Q: The target is carbon monoxide dehydrogenase from Bacillus.

Target sequence: MAKGTNLMELQVPLDHTWNFISDINNWAPLITGYVAHKIIDDRHSTWRLHGDLGVVKRYINLNVKITEWQEHDKISFTIASPTNKLVGSGFFHAKAIDSSKTRITSELELKATGKGAFIFNGAMKPFVPKMTRRLTEAIANNLVGNYR

Starting minibinder: MTYKEILVDLARSYARYRGGLSEEEADGLAEQFARAVKDGWSNSEIFDRLIIVLSENFGKSPFAIFDDLYEAADEYADRN

Computed backbone of the complex, before any changes:
Amino acid sequence: MAKGTNLMELQVPLDHTWNFISDINNWAPLITGYVAHKIIDDRHSTWRLHGDLGVVKRYINLNVKITEWQEHDKISFTIASPTNKLVGSGFFHAKAIDSSKTRITSELELKATGKGAFIFNGAMKPFVPKMTRRLTEAIANNLVGNYR
Amino acid sequence: MTYKEILVDLARSYARYRGGLSEEEADGLAEQFARAVKDGWSNSEIFDRLIIVLSENFGKSPFAIFDDLYEAADEYADRN
Repeated sequence: MAKGTNLMELQVPLDHTWNFISDINNWAPLITGYVAHKIIDDRHSTWRLHGDLGVVKRYINLNVKITEWQEHDKISFTIASPTNKLVGSGFFHAKAIDSSKTRITSELELKATGKGAFIFNGAMKPFVPKMTRRLTEAIANNLVGNYR
Repeated sequence: MTYKEILVDLARSYARYRGGLSEEEADGLAEQFARAVKDGWSNSEIFDRLIIVLSENFGKSPFAIFDDLYEAADEYADRN
């Protein structure tokens, strides 16, 4: 299994931060390899990413389900490829530090399934932390740039 | 076992049971792969090299090799 966790503090109030992260359309294009996404309903979306594992470059389709939604606090979700060969979970957590500052914590966990999954999980280990960090940093940069 | 050692075993298993090679031929391919891996490579670099070596030896695209490996890894795990 591969897991990334990132924490950042922003000079942006909680309400503004939450309005940005709670709307998937604001940050979906910031994901590494993003191609497209489609909102199915308030809990479900489908995504297409261009995965790059060196010599193997392919489109990856993912079904995402929001499993927890705590307004101005936390969004949790699960991820699955259509065949369930790749599964995962994660969250975005926003907390006010004070009236002008927000702490964002994000986590993403992905794993390949099956008896031989350890081979693929081993290959994925360096990518998930980088993806998580890049996404969080891109969100932060957009929030700070757009707030003023 | 190191990640490299596991993938060398997987290469041998793939060559033998999916590639239809003799034990001697499969050992040779596994050795070819082992020699192609350089010191200090990450797991993803080693895995990527495995795909290249198998793609070249069996005339299958890297995509096809990747899909094959998903099942071949299960088969290898069942035997070991």

A: All structures and binding outcomes here are in silico predictions, not measurements.

Q: What do L10V and S44T do to the starting binder?

A: Together they are predicted to impair binding. Binder L10 originally rests against target I119, and binder S44 against target F127. The new design cannot be placed reliably on the target, so the contacts cannot tell us which change is responsible. The starting design remains the current lead.

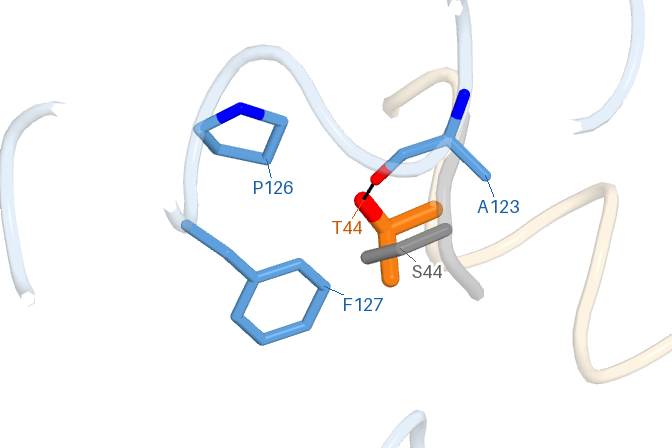
S44T is shown near target A123, P126 and F127, with the old side chain gray, the new one orange and target residues blue. Here and below, any dashes link polar atoms that lie close in one sampled model; the text counts only contacts that most of the models share.

Q: What about N43D, in the binder's third helix?

A: Predicted binding is essentially unchanged. The aspartate keeps the contact with target G122 and adds a salt bridge to target K125, but binder S44 and I51 lose touch with target F127 and V56, respectively. These effects may cancel, and N43 stays.

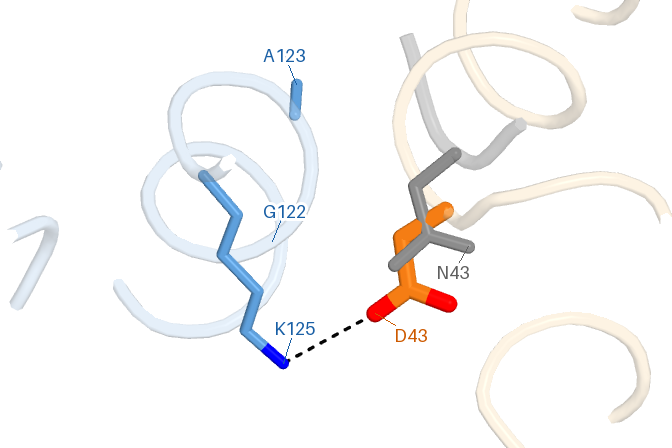
N43D is shown with target G122, A123 and K125.

Q: How does D48W fare, further along that helix?

A: It underperforms in silico and is dropped. Binder D48 lies against target G54 and V55 and hydrogen-bonds to the V55 backbone. Tryptophan only grazes that loop, and binder I51 loses its contacts with target V55 and V56, suggesting that the ring is too bulky to settle here.

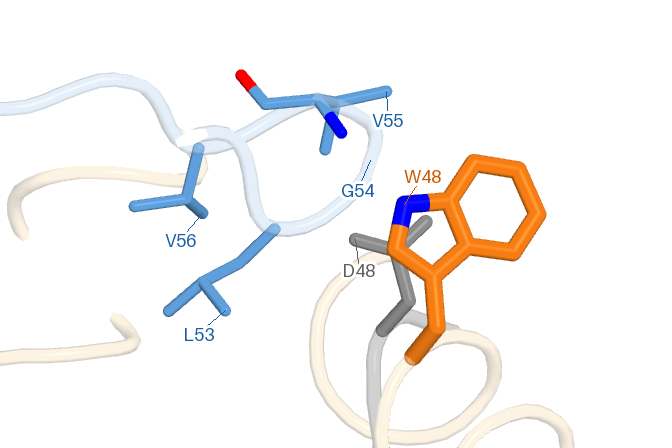
D48W is shown beside target L53, G54, V55 and V56.

Q: And S44T on its own?

A: Predicted binding is improved, making this the current lead. Where serine touched target F127, threonine hydrogen-bonds to the backbone of target A123, perhaps because its extra methyl helps orient the hydroxyl. This points to L10V, alone or in combination, as the trouble in the first design.

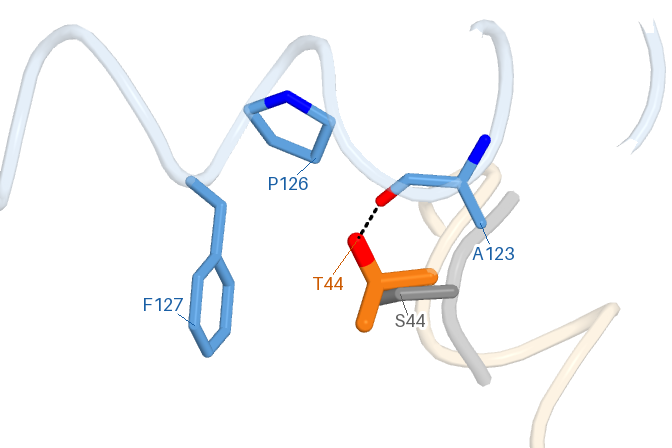
S44T is shown with target A123, P126 and F127.

Q: What happens with L7F and D67L?

A: They bring a large predicted loss, and neither is kept. In the current lead, L7 in the first helix touches target I119, and D67 in the fourth forms a salt bridge with target R58. The variant has no dependable bound arrangement. Crowding by the ring and loss of the charge pair are both plausible causes, but they cannot be separated.

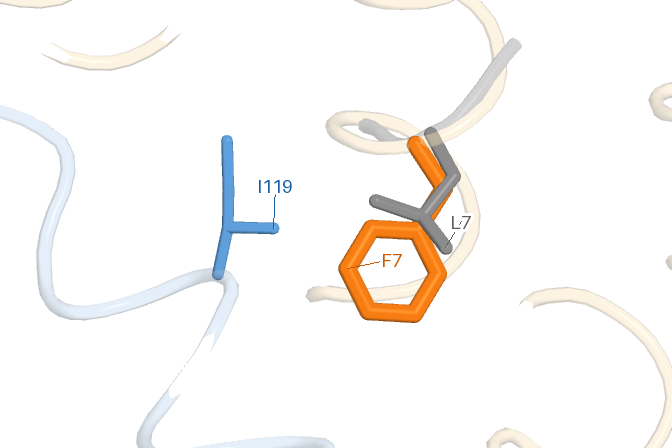
L7F is shown near target I119, with the variant laid onto the earlier design's pose.

Q: What does F63N do in the fourth helix?

A: It is predicted to boost binding and joins S44T in the current lead. The phenylalanine simply leaned on target K57, whereas asparagine hydrogen-bonds to that residue's backbone and to target R58. Binder F66 also gains contact with R58. A small amide seems to suit this polar stretch of target strand better than a hydrophobic ring.

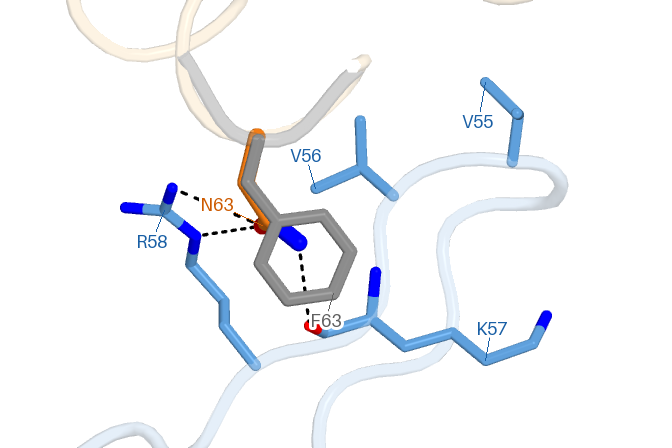
F63N is shown alongside target V55, V56, K57 and R58.

Q: How about Y3W with D48G?

A: Predicted binding stays about level, so the current lead stands. In the first helix, tryptophan covers target I119, G122 and A123 but gives up the tyrosine's hydrogen bonds to the I119 and A123 backbone. Glycine at binder position 48 loses the hydrogen bond to target V55 and hardly reaches it. The contacts do not explain why these losses cost so little.

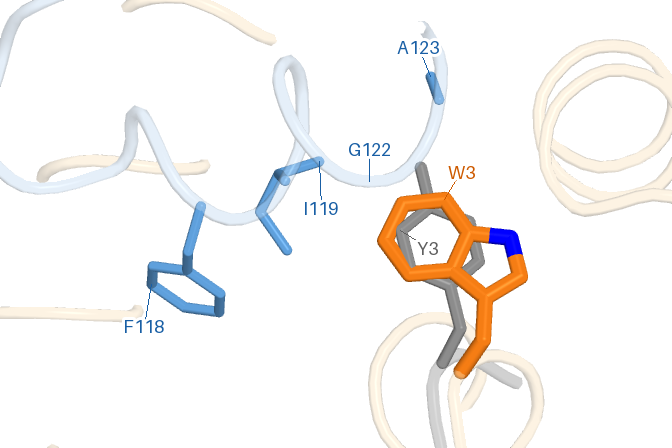
Y3W is shown with target F118, I119, G122 and A123.

Q: And D48V?

A: This design outperforms the current lead in silico and replaces it. The contacts offer no clear reason: valine only brushes target L53 and V55, the hydrogen bond to V55 disappears, and binder I51 loses contact with V55 too. One possibility is that a compact, uncharged side chain is easier than aspartate to bury beside this hydrophobic loop, while avoiding the bulk of tryptophan.

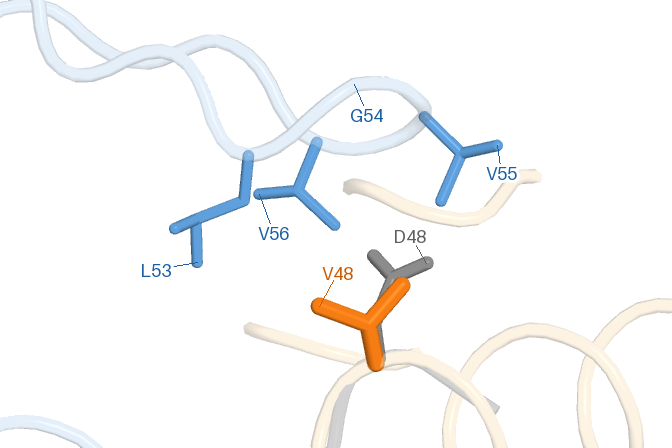
D48V is shown beside target L53, G54, V55 and V56.

Q: What comes of D78E, near the end of the fourth helix?

A: There is no appreciable predicted change, and D78 stays. Glutamate still touches target K115 but lacks the aspartate's salt bridge to it, which suggests that this charge pair contributes little.

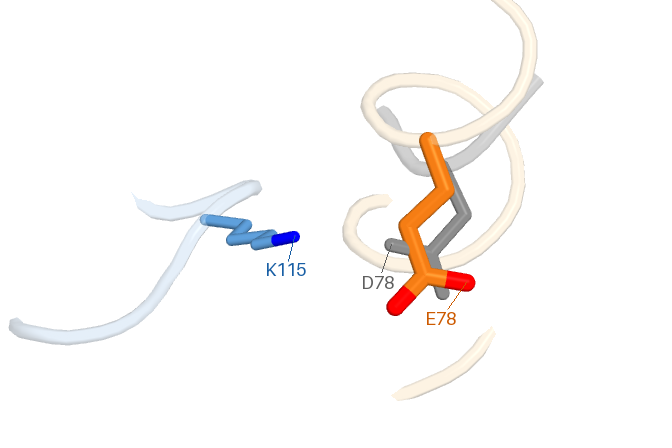
D78E is shown with target K115.

Q: What about A73M in the same helix?

A: Predicted binding is sharply reduced, so alanine is retained. Binder A73 sits against target G116 and I119. Methionine also reaches target F120, and binder I6 gains target I119, but binder Y76 parts from target F118. The longer side chain may wedge apart a close fit, despite the added contacts.

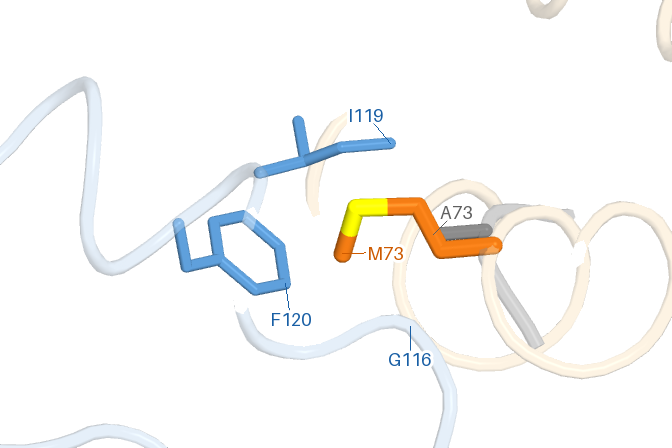
A73M is shown with target G116, I119 and F120.

Q: How does N43E compare?

A: It performs about the same in silico and is not adopted. Binder N43 now touches target G122 and hydrogen-bonds to its backbone. Glutamate loses that bond but stays against G122 and extends to target P126, apparently an even trade.

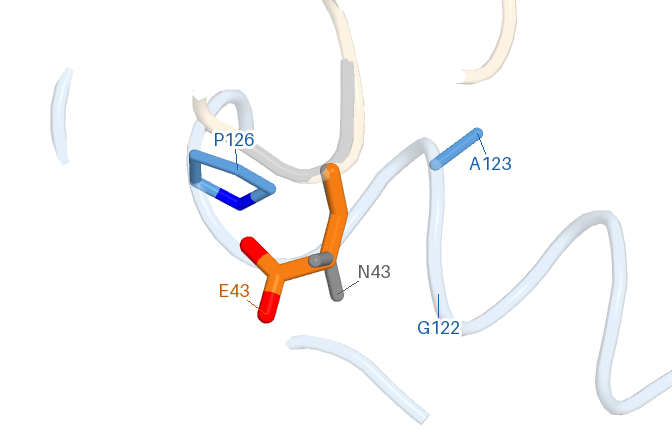
N43E is shown near target G122, A123 and P126.

Q: And N43T?

A: That change is predicted to diminish binding greatly and is discarded. Threonine only skims target G122 and A123. The hydrogen bond to G122 goes, as does the one from binder T44 to target A123, although binder Y3 gains contact with target F118. Since glutamate also loses the G122 bond and is tolerated, the likelier problem is that threonine's branch near the backbone disturbs the fit of its neighbor.

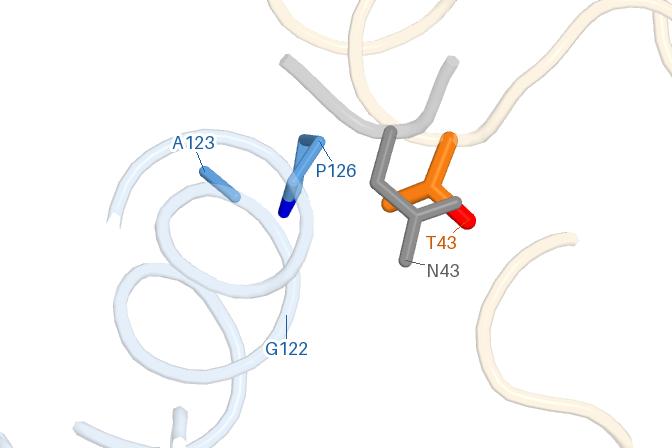
N43T is shown near target G122, A123 and P126.

Q: What do F66Y and D78I do together?

A: They leave predicted binding much as it was, and neither carries forward. In the fourth helix, tyrosine meets the same target residues as phenylalanine, V56, R58 and F120, with no new hydrogen bond to the target. Isoleucine stays against target K115 without the salt bridge, again suggesting that the bridge is dispensable.

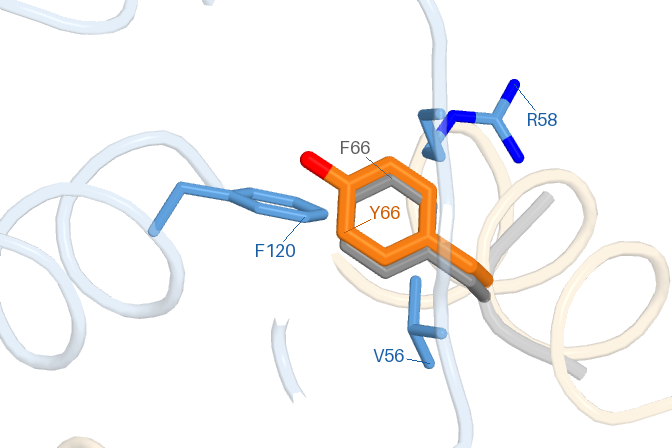
F66Y is shown with target V56, R58 and F120.

Q: What about L69I, also in the fourth helix?

A: It is neutral in silico, so L69 remains. Isoleucine makes fuller contact with target F120, which leucine only just reaches, but this small reshaping of a hydrophobic side chain seems too minor to matter.

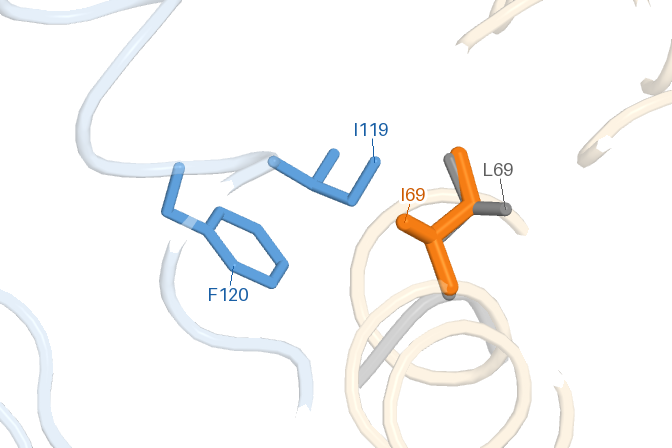
L69I is shown beside target I119 and F120.

Q: How does the design with L10F and D74E do?

A: It gives a predicted gain, and both changes enter the current lead. Phenylalanine keeps the leucine's contact with target I119. Glutamate lies along target K115, giving up the aspartate's hydrogen bonds to the backbone of target K115 and G116. Binder L69 now engages target I119 and F120, and binder Y70 reaches target G116, while binder A77 and D78 lose their packing against K115. The fourth helix may sit better on the hydrophobic patch, but neither change can be credited alone.

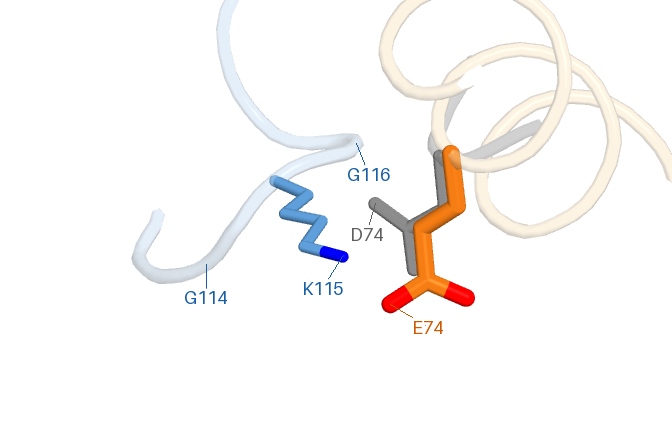
D74E is shown with target G114, K115 and G116.

Q: What is the effect of D67S?

A: Predicted binding holds roughly steady, and D67 is kept. Serine replaces the salt bridge to target R58 with a hydrogen bond, so a neutral polar partner appears sufficient for that arginine.

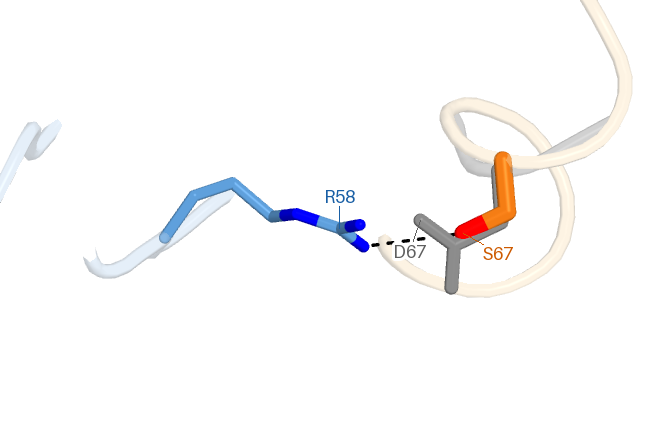
D67S is shown with target R58.

Q: And Y3R, in the first helix?

A: It is predicted to impair binding, so tyrosine stays. Binder Y3 spreads over target I119, G122 and A123 and hydrogen-bonds to the I119 and A123 backbone. Arginine bonds to the backbone of target F118 and I119 but nestles only against I119. Binder S42 and N43 also lose target P126, and N43 loses its hydrogen bond to target G122. A flexible, charged chain probably supports this region less well than an aromatic ring.

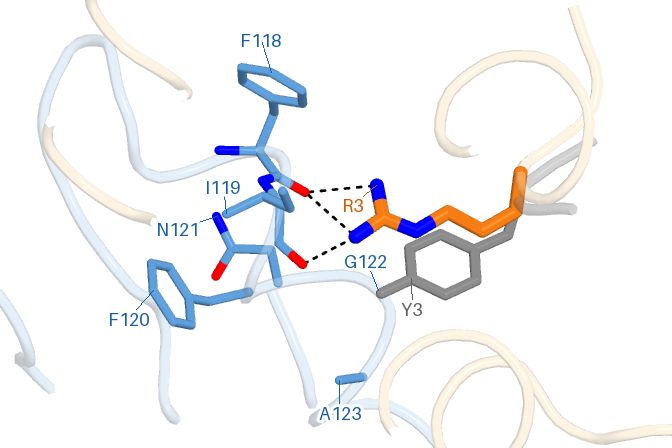
Y3R is shown with target F118, I119, F120, N121, G122 and A123.

Q: What happens with I6Y and P62F?

A: The pair underperforms by a wide margin in silico and is rejected. In the first helix, tyrosine keeps the isoleucine's contact with target F118 and adds target I119. In the fourth, phenylalanine touches target V55 as proline did. Binder N63 gains a hydrogen bond to target R58, but binder S42 and N43 separate from target P126, and N43 no longer rests against target G122. Added bulk or the loss of proline's rigidity may shift the binder, though neither change is isolated.

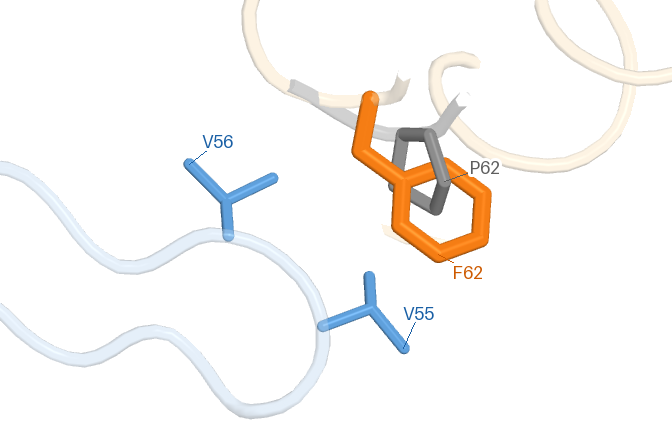
P62F is shown beside target V55 and V56.

Q: Which design is best overall?

A: The one carrying L10F, S44T, D48V, F63N and D74E. Its predicted binding is greatly improved over the start, and its interface is modelled with confidence.

Final sequence: MTYKEILVDFARSYARYRGGLSEEEADGLAEQFARAVKDGWSNTEIFVRLIIVLSENFGKSPNAIFDDLYEAAEEYADRN

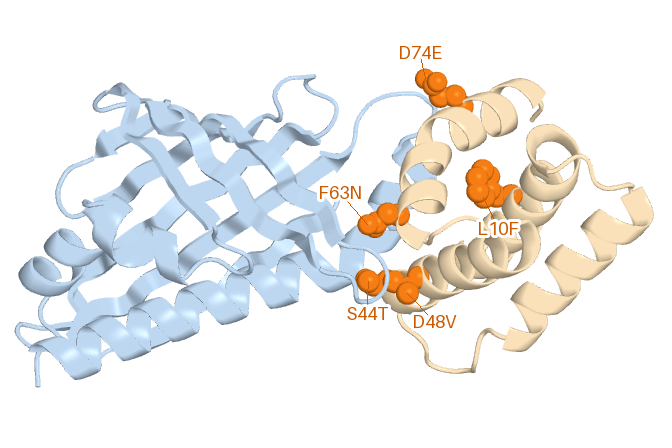
The whole final complex is shown with the target pale blue, the binder pale orange and side chains that differ from the start as orange spheres.

Q: What does this target want from a binder?

A: The predictions favor hydrophobic cover for two patches. The target helix bearing F118, I119 and F120 is met by binder Y3, I6, L7, F10, F47, L69, Y70, A73 and Y76. Target L53, V55 and V56 are met by binder V48, I51, I52 and P62, with binder F66 spanning both patches. Among the changes tried, the preference is for an aromatic ring at binder position 3, a compact hydrophobic side chain at 48 and a small one at 73. F10 is favored together with E74.

Around that core, the predictions favor hydrogen bonds to the target's backbone, especially from binder T44 to target A123 and from binder N63 to target K57. Salt bridges seem less important: binder position 67 accepts serine, 78 can do without its bridge, and 43 accepts asparagine, aspartate or glutamate.

The predictions argue against arginine at binder position 3, threonine at 43, tryptophan at 48 and methionine at 73. They also disfavor L7F with D67L, I6Y with P62F, and probably L10V. Extra bulk deserves caution, since a side chain that gains a contact of its own can cost other residues theirs.